Shaping an antibody Fv against a BRCT domain protein

An arginine in a loop marks this site on the target, a BRCT domain-containing protein from Clostridium sardiniense. Its charged tip can pair with acids, while its flat guanidinium group and long stem can lie against aromatic rings.

Target sequence: MENNICKNIFDGKVIVFTGTMRESISKMREIAVNYGAKTPKAVSTRTNLVVVGKNPGKKLTKARELRIDVISEDEFWEKLSL

Starting Fv: VH: QVQLQQSGPELVRPGASVKMSCKASGYRSRVVLMHWVKQRPGQALEWIGMIIYFSGTTTLNQKFRGKATLNVDKSSNTAYMQLSSLTSEDSAVYYCARLLLRRSYWGQGTTLTVSS VL: DIQMTQSPASLSASVGETVTITCRASENIGDYLTWYQQKQGKSPQLLVYNAKNLAEGVPSRFSGSGSGTQFSLKINSLQPEDFGGYFCQHDKYFSWTFGGGTKLEVK

Co-folded model of the target and the binder:
Amino acid sequence: MENNICKNIFDGKVIVFTGTMRESISKMREIAVNYGAKTPKAVSTRTNLVVVGKNPGKKLTKARELRIDVISEDEFWEKLSL
Amino acid sequence: QVQLQQSGPELVRPGASVKMSCKASGYRSRVVLMHWVKQRPGQALEWIGMIIYFSGTTTLNQKFRGKATLNVDKSSNTAYMQLSSLTSEDSAVYYCARLLLRRSYWGQGTTLTVSS
Amino acid sequence: DIQMTQSPASLSASVGETVTITCRASENIGDYLTWYQQKQGKSPQLLVYNAKNLAEGVPSRFSGSGSGTQFSLKINSLQPEDFGGYFCQHDKYFSWTFGGGTKLEVK
């Protein structure tokens, strides 16, 4: 497991996914974990990044309150391709 | 920009297997997902399946289970597709492709001819 | 599994005409619909993403519309370079579904 985790993109990042996406959030989390992320369900002060789809609801509100970086679903894929 | 370079044409006999390759290169060439597509002459595109580079996990179209096997070599940034138990129905152009940032990248295609 | 039904399968038209190609999804797919152009002997090229957005470099005579289960690609004032194949696609990151294609031929 740990030898297969990619350390270059999201290593050390705590990422929360929210909203409706082109794919299930569980699959989006799986990809993020493969590239080094931790992917809890709730936004907290430890969260580094929130990835939003359509109609993201209260998780986006909390991210803004905590001044956490927010990116779109498409920006998430862009980061992985660099 | 990304380029997908596929292996050359193949002429094989029925019952054989073939393995074709797709190498990504160029700017922003890190591949996360690679898709494979079949197209017979004058026919529609058929999705074969996809592979996740990091884990090697695949999802195949049900029609191609038992026919196609997908693999990746991360060190060479190269995806592979093997087709087994070949018949004339497998004669087609095969593409590797990816969709990235609302851009699509397609290889040039590999022509497979299955002939007695 | 989601099925994409594209029509017409073939279409003849003259330069300067306006044509419309349609794509129907077997279930609601939101706006996750892509259009490609494919010239004979060439790889597909992206025309429209997310149902309505033109890809970079695509002329404004192309337009995409629709959501849910019904989608259209419209080509205003056909040019000689527009003849060829057109395909719709439901694009999920982990699976693709193509429509049957439309062959647009010069009359």

All structures and outcomes here come from computational predictions judged at the interface, not from measurements. Binder residues carry H: for the heavy chain or L: for the light chain, and unprefixed residues are the target's. Numbering is sequential along each chain.

The light chain initially surrounds that arginine, Arg22, and reaches Glu23 and Lys54. The heavy chain covers helices bearing Ile31, Tyr35, Trp77 and Leu80, along with the acidic Asp74 and Glu78. This design is the first running best.

In round 1, once H:Arg30Met + L:Tyr32Phe is introduced, binding is expected to fall sharply. H:Arg30, in CDR-H1, lies against Ile9 and Leu80 to Leu82 and hydrogen bonds to the Leu80 backbone. L:Tyr32, in CDR-L1, covers Met21, Arg22 and Lys54. Both edits remove hydrogen-bonding groups, but the variant cannot be placed reliably, so neither can be singled out.

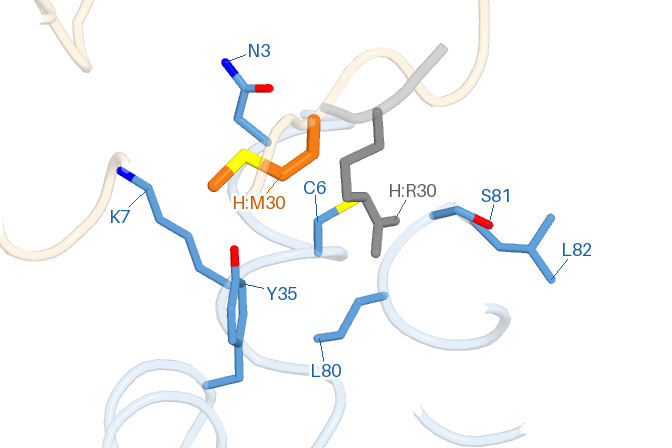
H:Arg30Met is shown near Cys6, Leu80, Ser81 and Leu82, with the old side chain gray, the new one orange and target residues blue. These views use one predicted model apiece and draw its polar contacts as dashes; a bond that most other predictions lack is treated as absent in the text.

In round 2, the H:Ser55Tyr + L:Phe94Tyr variant's predicted affinity drops steeply. H:Ser55, in CDR-H2, only grazes Asn34, while L:Phe94, in CDR-L3, rests on Glu23, Lys27 and Ile31. Added bulk at the first site or a buried hydroxyl at the second might interfere, though there is no dependable structure to tell.

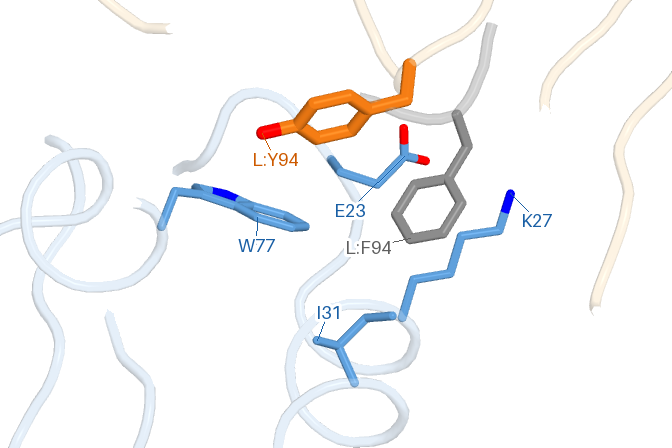
L:Phe94Tyr is overlaid on the earlier pose beside Glu23, Lys27, Ile31 and Trp77.

In round 3, after L:Gly30Tyr, the predicted affinity is higher. Glycine makes no lasting contact here, whereas the tyrosine reaches from CDR-L1 to Thr20 and Lys54. Covering this surface probably outweighs the loss of contact between H:Phe54 and Cys6. The edit joins the running best.

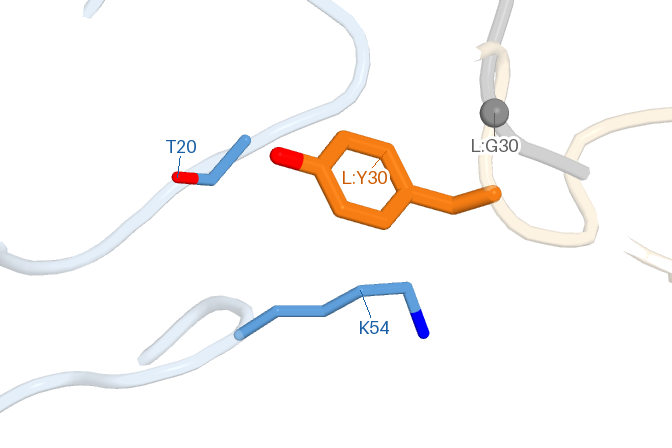
L:Gly30Tyr is shown with Thr20 and Lys54.

In round 4, the H:Ile52Glu variant shows about unchanged binding in the prediction. The CDR-H2 isoleucine leans on Ile31, while glutamate merely brushes Lys27, Ile31 and Asn34. The hydrophobic contact seems cheap to lose, but the acid finds no firm partner, and the edit is not kept.

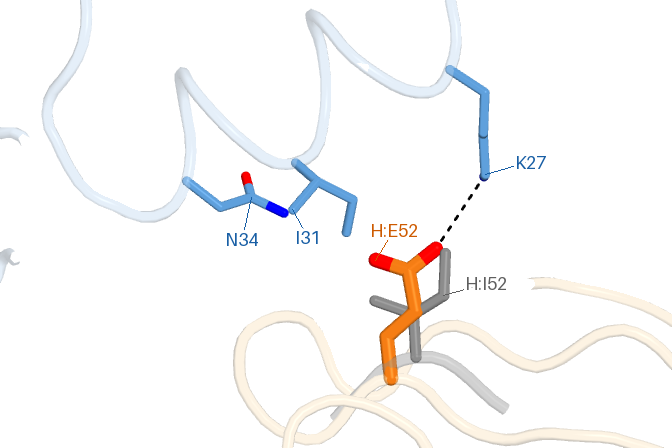
H:Ile52Glu is shown with Lys27, Ile31 and Asn34.

In round 5, if L:Tyr93Lys + L:Phe94Tyr is built in, the binder is expected to be a far looser partner. L:Tyr93 nestles among Arg22, Glu23, Met28, Glu73 and Trp77, hydrogen bonding to Glu73. Lysine would replace that ring with a positive charge near Arg22. However, no trustworthy pose emerges, and L:Phe94Tyr, shared with round 2, is also suspect.

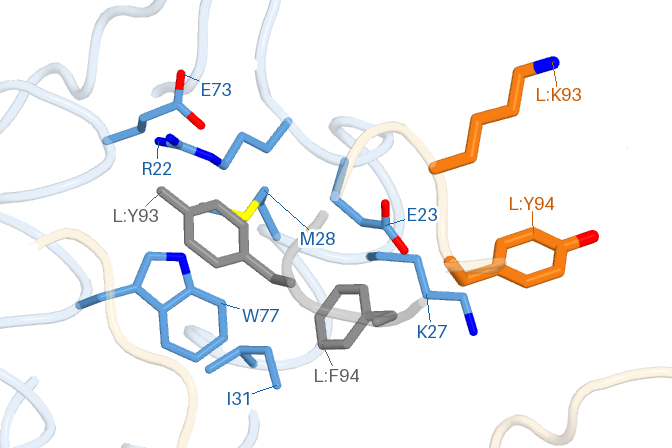
L:Tyr93Lys + L:Phe94Tyr is overlaid on the earlier pose near Arg22, Glu23, Glu73 and Trp77.

In round 6, with H:Leu101Pro + L:Tyr32Trp, binding is expected to increase. Tryptophan keeps the tyrosine's contacts with Met21, Arg22 and Lys54 and adds Thr20. In CDR-H3, proline retains the leucine's contact with Asp74 and adds Glu78. Elsewhere, L:Asn50 gains a hydrogen bond to Asp74, H:Arg98 loses one to Ser81, and H:Ile52 eases off Ile31. A broader ring, a stiffer loop or both may help. Both edits are carried forward.

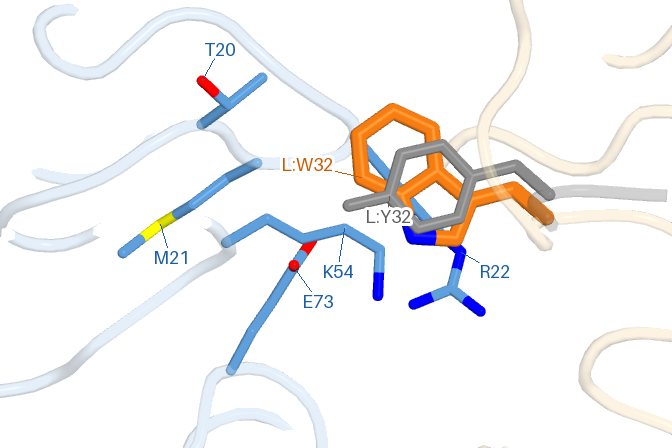
L:Tyr32Trp is shown with Thr20, Met21, Arg22 and Lys54.

In round 7, the L:Lys92Arg + L:Phe94Ile variant's computed affinity decreases. L:Lys92 lies along Glu23, but its replacement only skims Arg22. L:Ile94 still meets Glu23 and Lys27, yet loses Ile31 and the backbone hydrogen bond to Glu23. Together the edits appear to loosen the hold of CDR-L3.

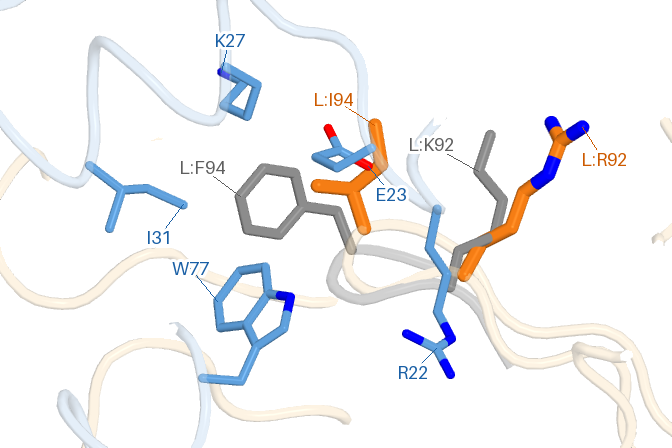
L:Lys92Arg + L:Phe94Ile is shown with Arg22, Glu23, Lys27 and Ile31.

In round 8, after H:Ser29Ile, the modelled affinity is about the same. The serine has no stable contact, and isoleucine only grazes Asn4, Ile5 and Leu82, near the ends of the target chain. It probably buries too little to matter, and the running best stands.

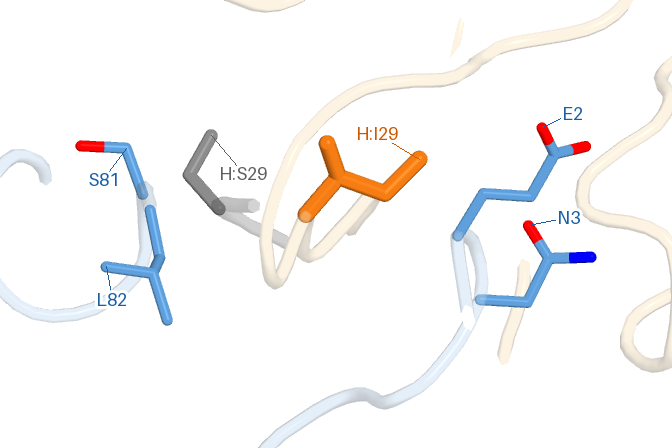
H:Ser29Ile is shown with Glu2, Asn3, Ser81 and Leu82.

In round 9, the L:Trp32Phe + L:Tyr93Asn variant shows reduced predicted binding. The smaller L:Phe32 no longer reaches Thr20. L:Asn93 gives up the tyrosine's broad packing and its bond to Glu73, making only a backbone-to-backbone hydrogen bond with Arg22. New salt bridges from H:Arg28 and H:Arg103 to Glu78 apparently do not compensate, and the cost cannot be assigned to one edit.

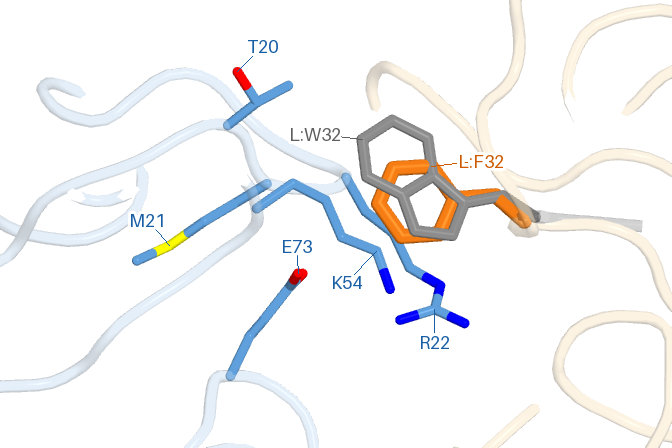
L:Trp32Phe is shown with Thr20, Met21, Arg22 and Lys54.

In round 10, if H:Ser29Thr + H:Phe54Tyr is built in, the binder is predicted to hold about as tightly as before. H:Thr29 just reaches Ile5, and H:Tyr54 adds Tyr35 to the existing Asn34 contact, while H:Arg30 trades Cys6 for Ile5. These shifts seem minor or offsetting, and neither edit is kept.

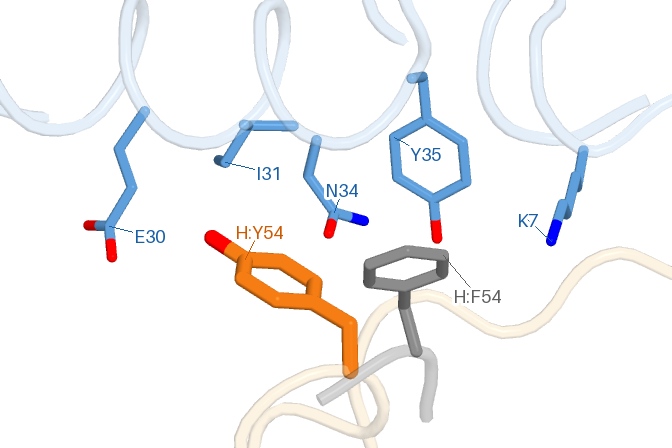
H:Phe54Tyr is shown with Ile31, Asn34 and Tyr35.

In round 11, once L:Tyr30Leu + L:Trp32Val is introduced, binding is expected to fall far below the running best. Leucine loses Lys54 and scarcely reaches Thr20. Valine keeps Arg22 but abandons Thr20, Met21 and Lys54. These smaller aliphatic side chains probably cannot span the two target loops as flat rings do.

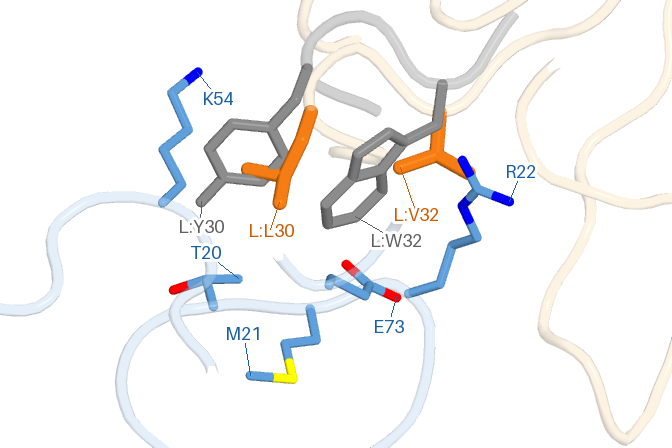
L:Tyr30Leu + L:Trp32Val is shown with Thr20, Met21, Arg22 and Lys54.

In round 12, the H:Arg28Ala + L:Tyr30Gln variant's predicted affinity declines. Alanine removes a faint touch on Leu82, and glutamine holds Lys54 but releases Thr20. The lost ring is a plausible cause, though so is the loss of positive charge near Glu78.

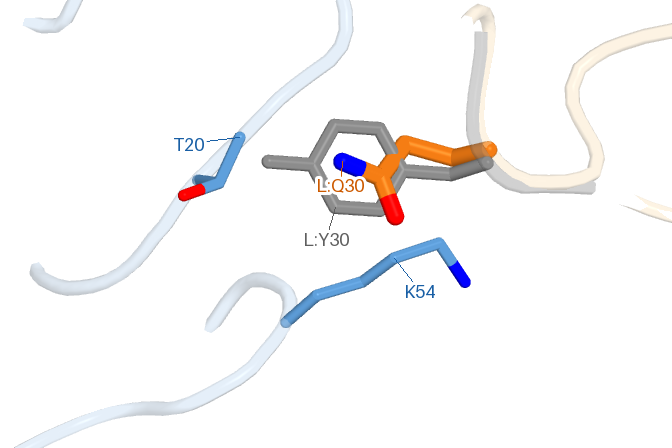
L:Tyr30Gln is shown with Thr20 and Lys54.

In round 13, after L:Phe94Leu + L:Ser95Asp, the computed affinity is lower. Leucine settles against Arg22, Glu23 and Trp77, giving up Lys27, Ile31 and the backbone hydrogen bond to Glu23. Aspartate loses the serine's slight contact with Glu23, perhaps through charge repulsion. L:Asp91 gains packing against Arg22, apparently too little to make up the difference.

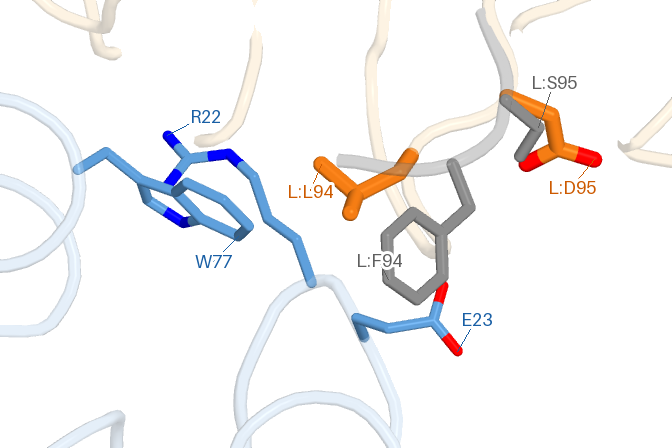
L:Phe94Leu + L:Ser95Asp is shown near Arg22, Glu23 and Trp77, with the old binder overlaid on the new pose.

In round 14, the H:Ile52Glu + L:Tyr93Asn variant shows improved binding in the prediction. Where isoleucine hardly meets Ile31, H:Glu52 forms a salt bridge with Lys27, despite the like charge of nearby Glu30. L:Asn93 again exchanges the tyrosine's contacts for a backbone-to-backbone bond with Arg22. H:Pro101 now also meets Arg22, and H:Arg102 gains packing and a salt bridge with Asp74. Since the glutamate alone is neutral in round 4, the smaller L:Asn93 or the round 6 edits may let the Fv settle where these charges can pair. Both edits enter the running best.

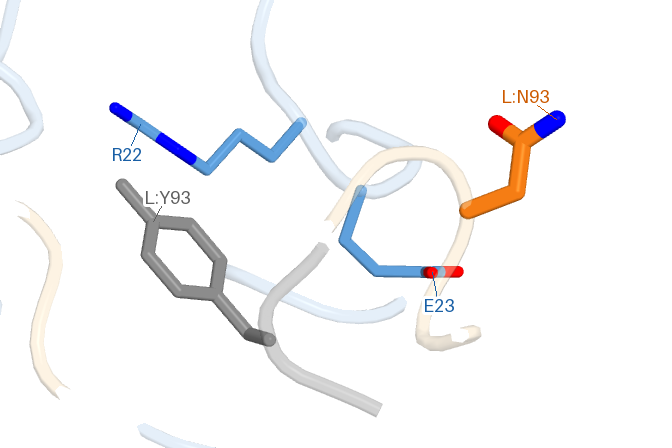
L:Tyr93Asn is shown near Arg22 and Glu23, with the old binder overlaid on the new pose.

In round 15, if H:Glu52Ile is built in, the binder is expected to be a looser partner. The Lys27 salt bridge disappears, and isoleucine finds no steady contact. This reversal isolates the glutamate's benefit in this setting, most likely from the charge pair, and H:Glu52 stays.

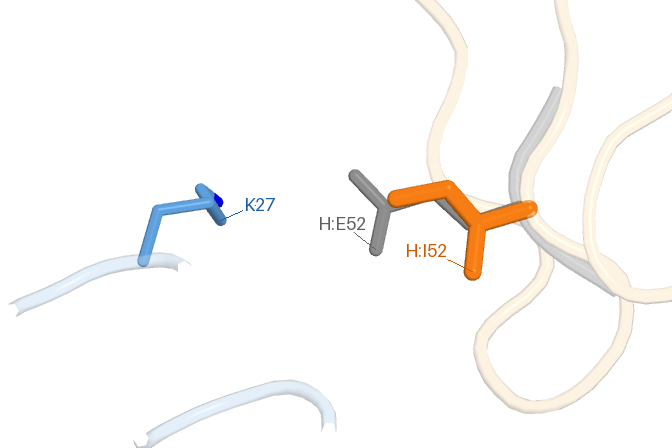
H:Glu52Ile is shown with Lys27.

The overall best is the round 14 design, predicted to bind far better than the start and modelled with a confident interface. It carries H:Ile52Glu + H:Leu101Pro + L:Gly30Tyr + L:Tyr32Trp + L:Tyr93Asn.

Final Fv: VH: QVQLQQSGPELVRPGASVKMSCKASGYRSRVVLMHWVKQRPGQALEWIGMIEYFSGTTTLNQKFRGKATLNVDKSSNTAYMQLSSLTSEDSAVYYCARLLPRRSYWGQGTTLTVSS VL: DIQMTQSPASLSASVGETVTITCRASENIYDWLTWYQQKQGKSPQLLVYNAKNLAEGVPSRFSGSGSGTQFSLKINSLQPEDFGGYFCQHDKNFSWTFGGGTKLEVK

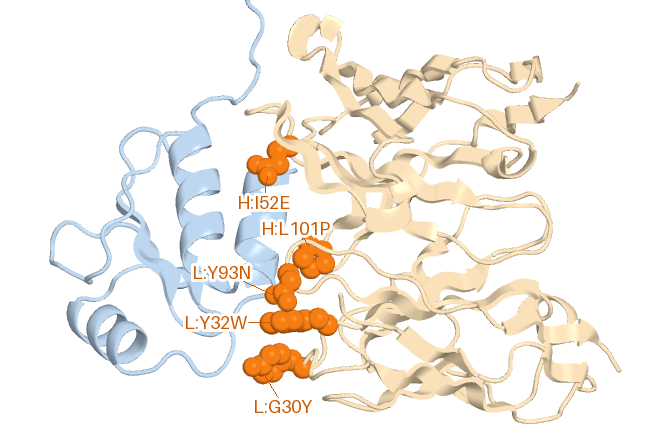
The whole final complex is shown with the target pale blue, the binder pale orange and side chains that differ from the start as orange spheres.

The predictions favor large aromatics, L:Tyr30 and L:Trp32, across Thr20 to Arg22 and Lys54, with L:Phe94 beside Glu23 and Lys27. They also favor matched charges. L:Asp91, L:Asp31 and H:Glu52 face Arg22, Lys54 and Lys27 respectively, while H:Arg102 and H:Arg103 face Asp74 and Glu78, although only H:Glu52 is tested alone. H:Arg30 bonds to the backbone at the target's C-terminal end, and compact H:Pro101 fits against Arg22, Asp74 and Trp77. Small, polar L:Asn93 is favored in the company of H:Glu52 and L:Trp32.

The predictions discourage shrinking the CDR-L1 rings, replacing L:Phe94 or H:Arg30, and introducing L:Lys93. Each warning rests on paired edits, so it applies most firmly to the combinations tried.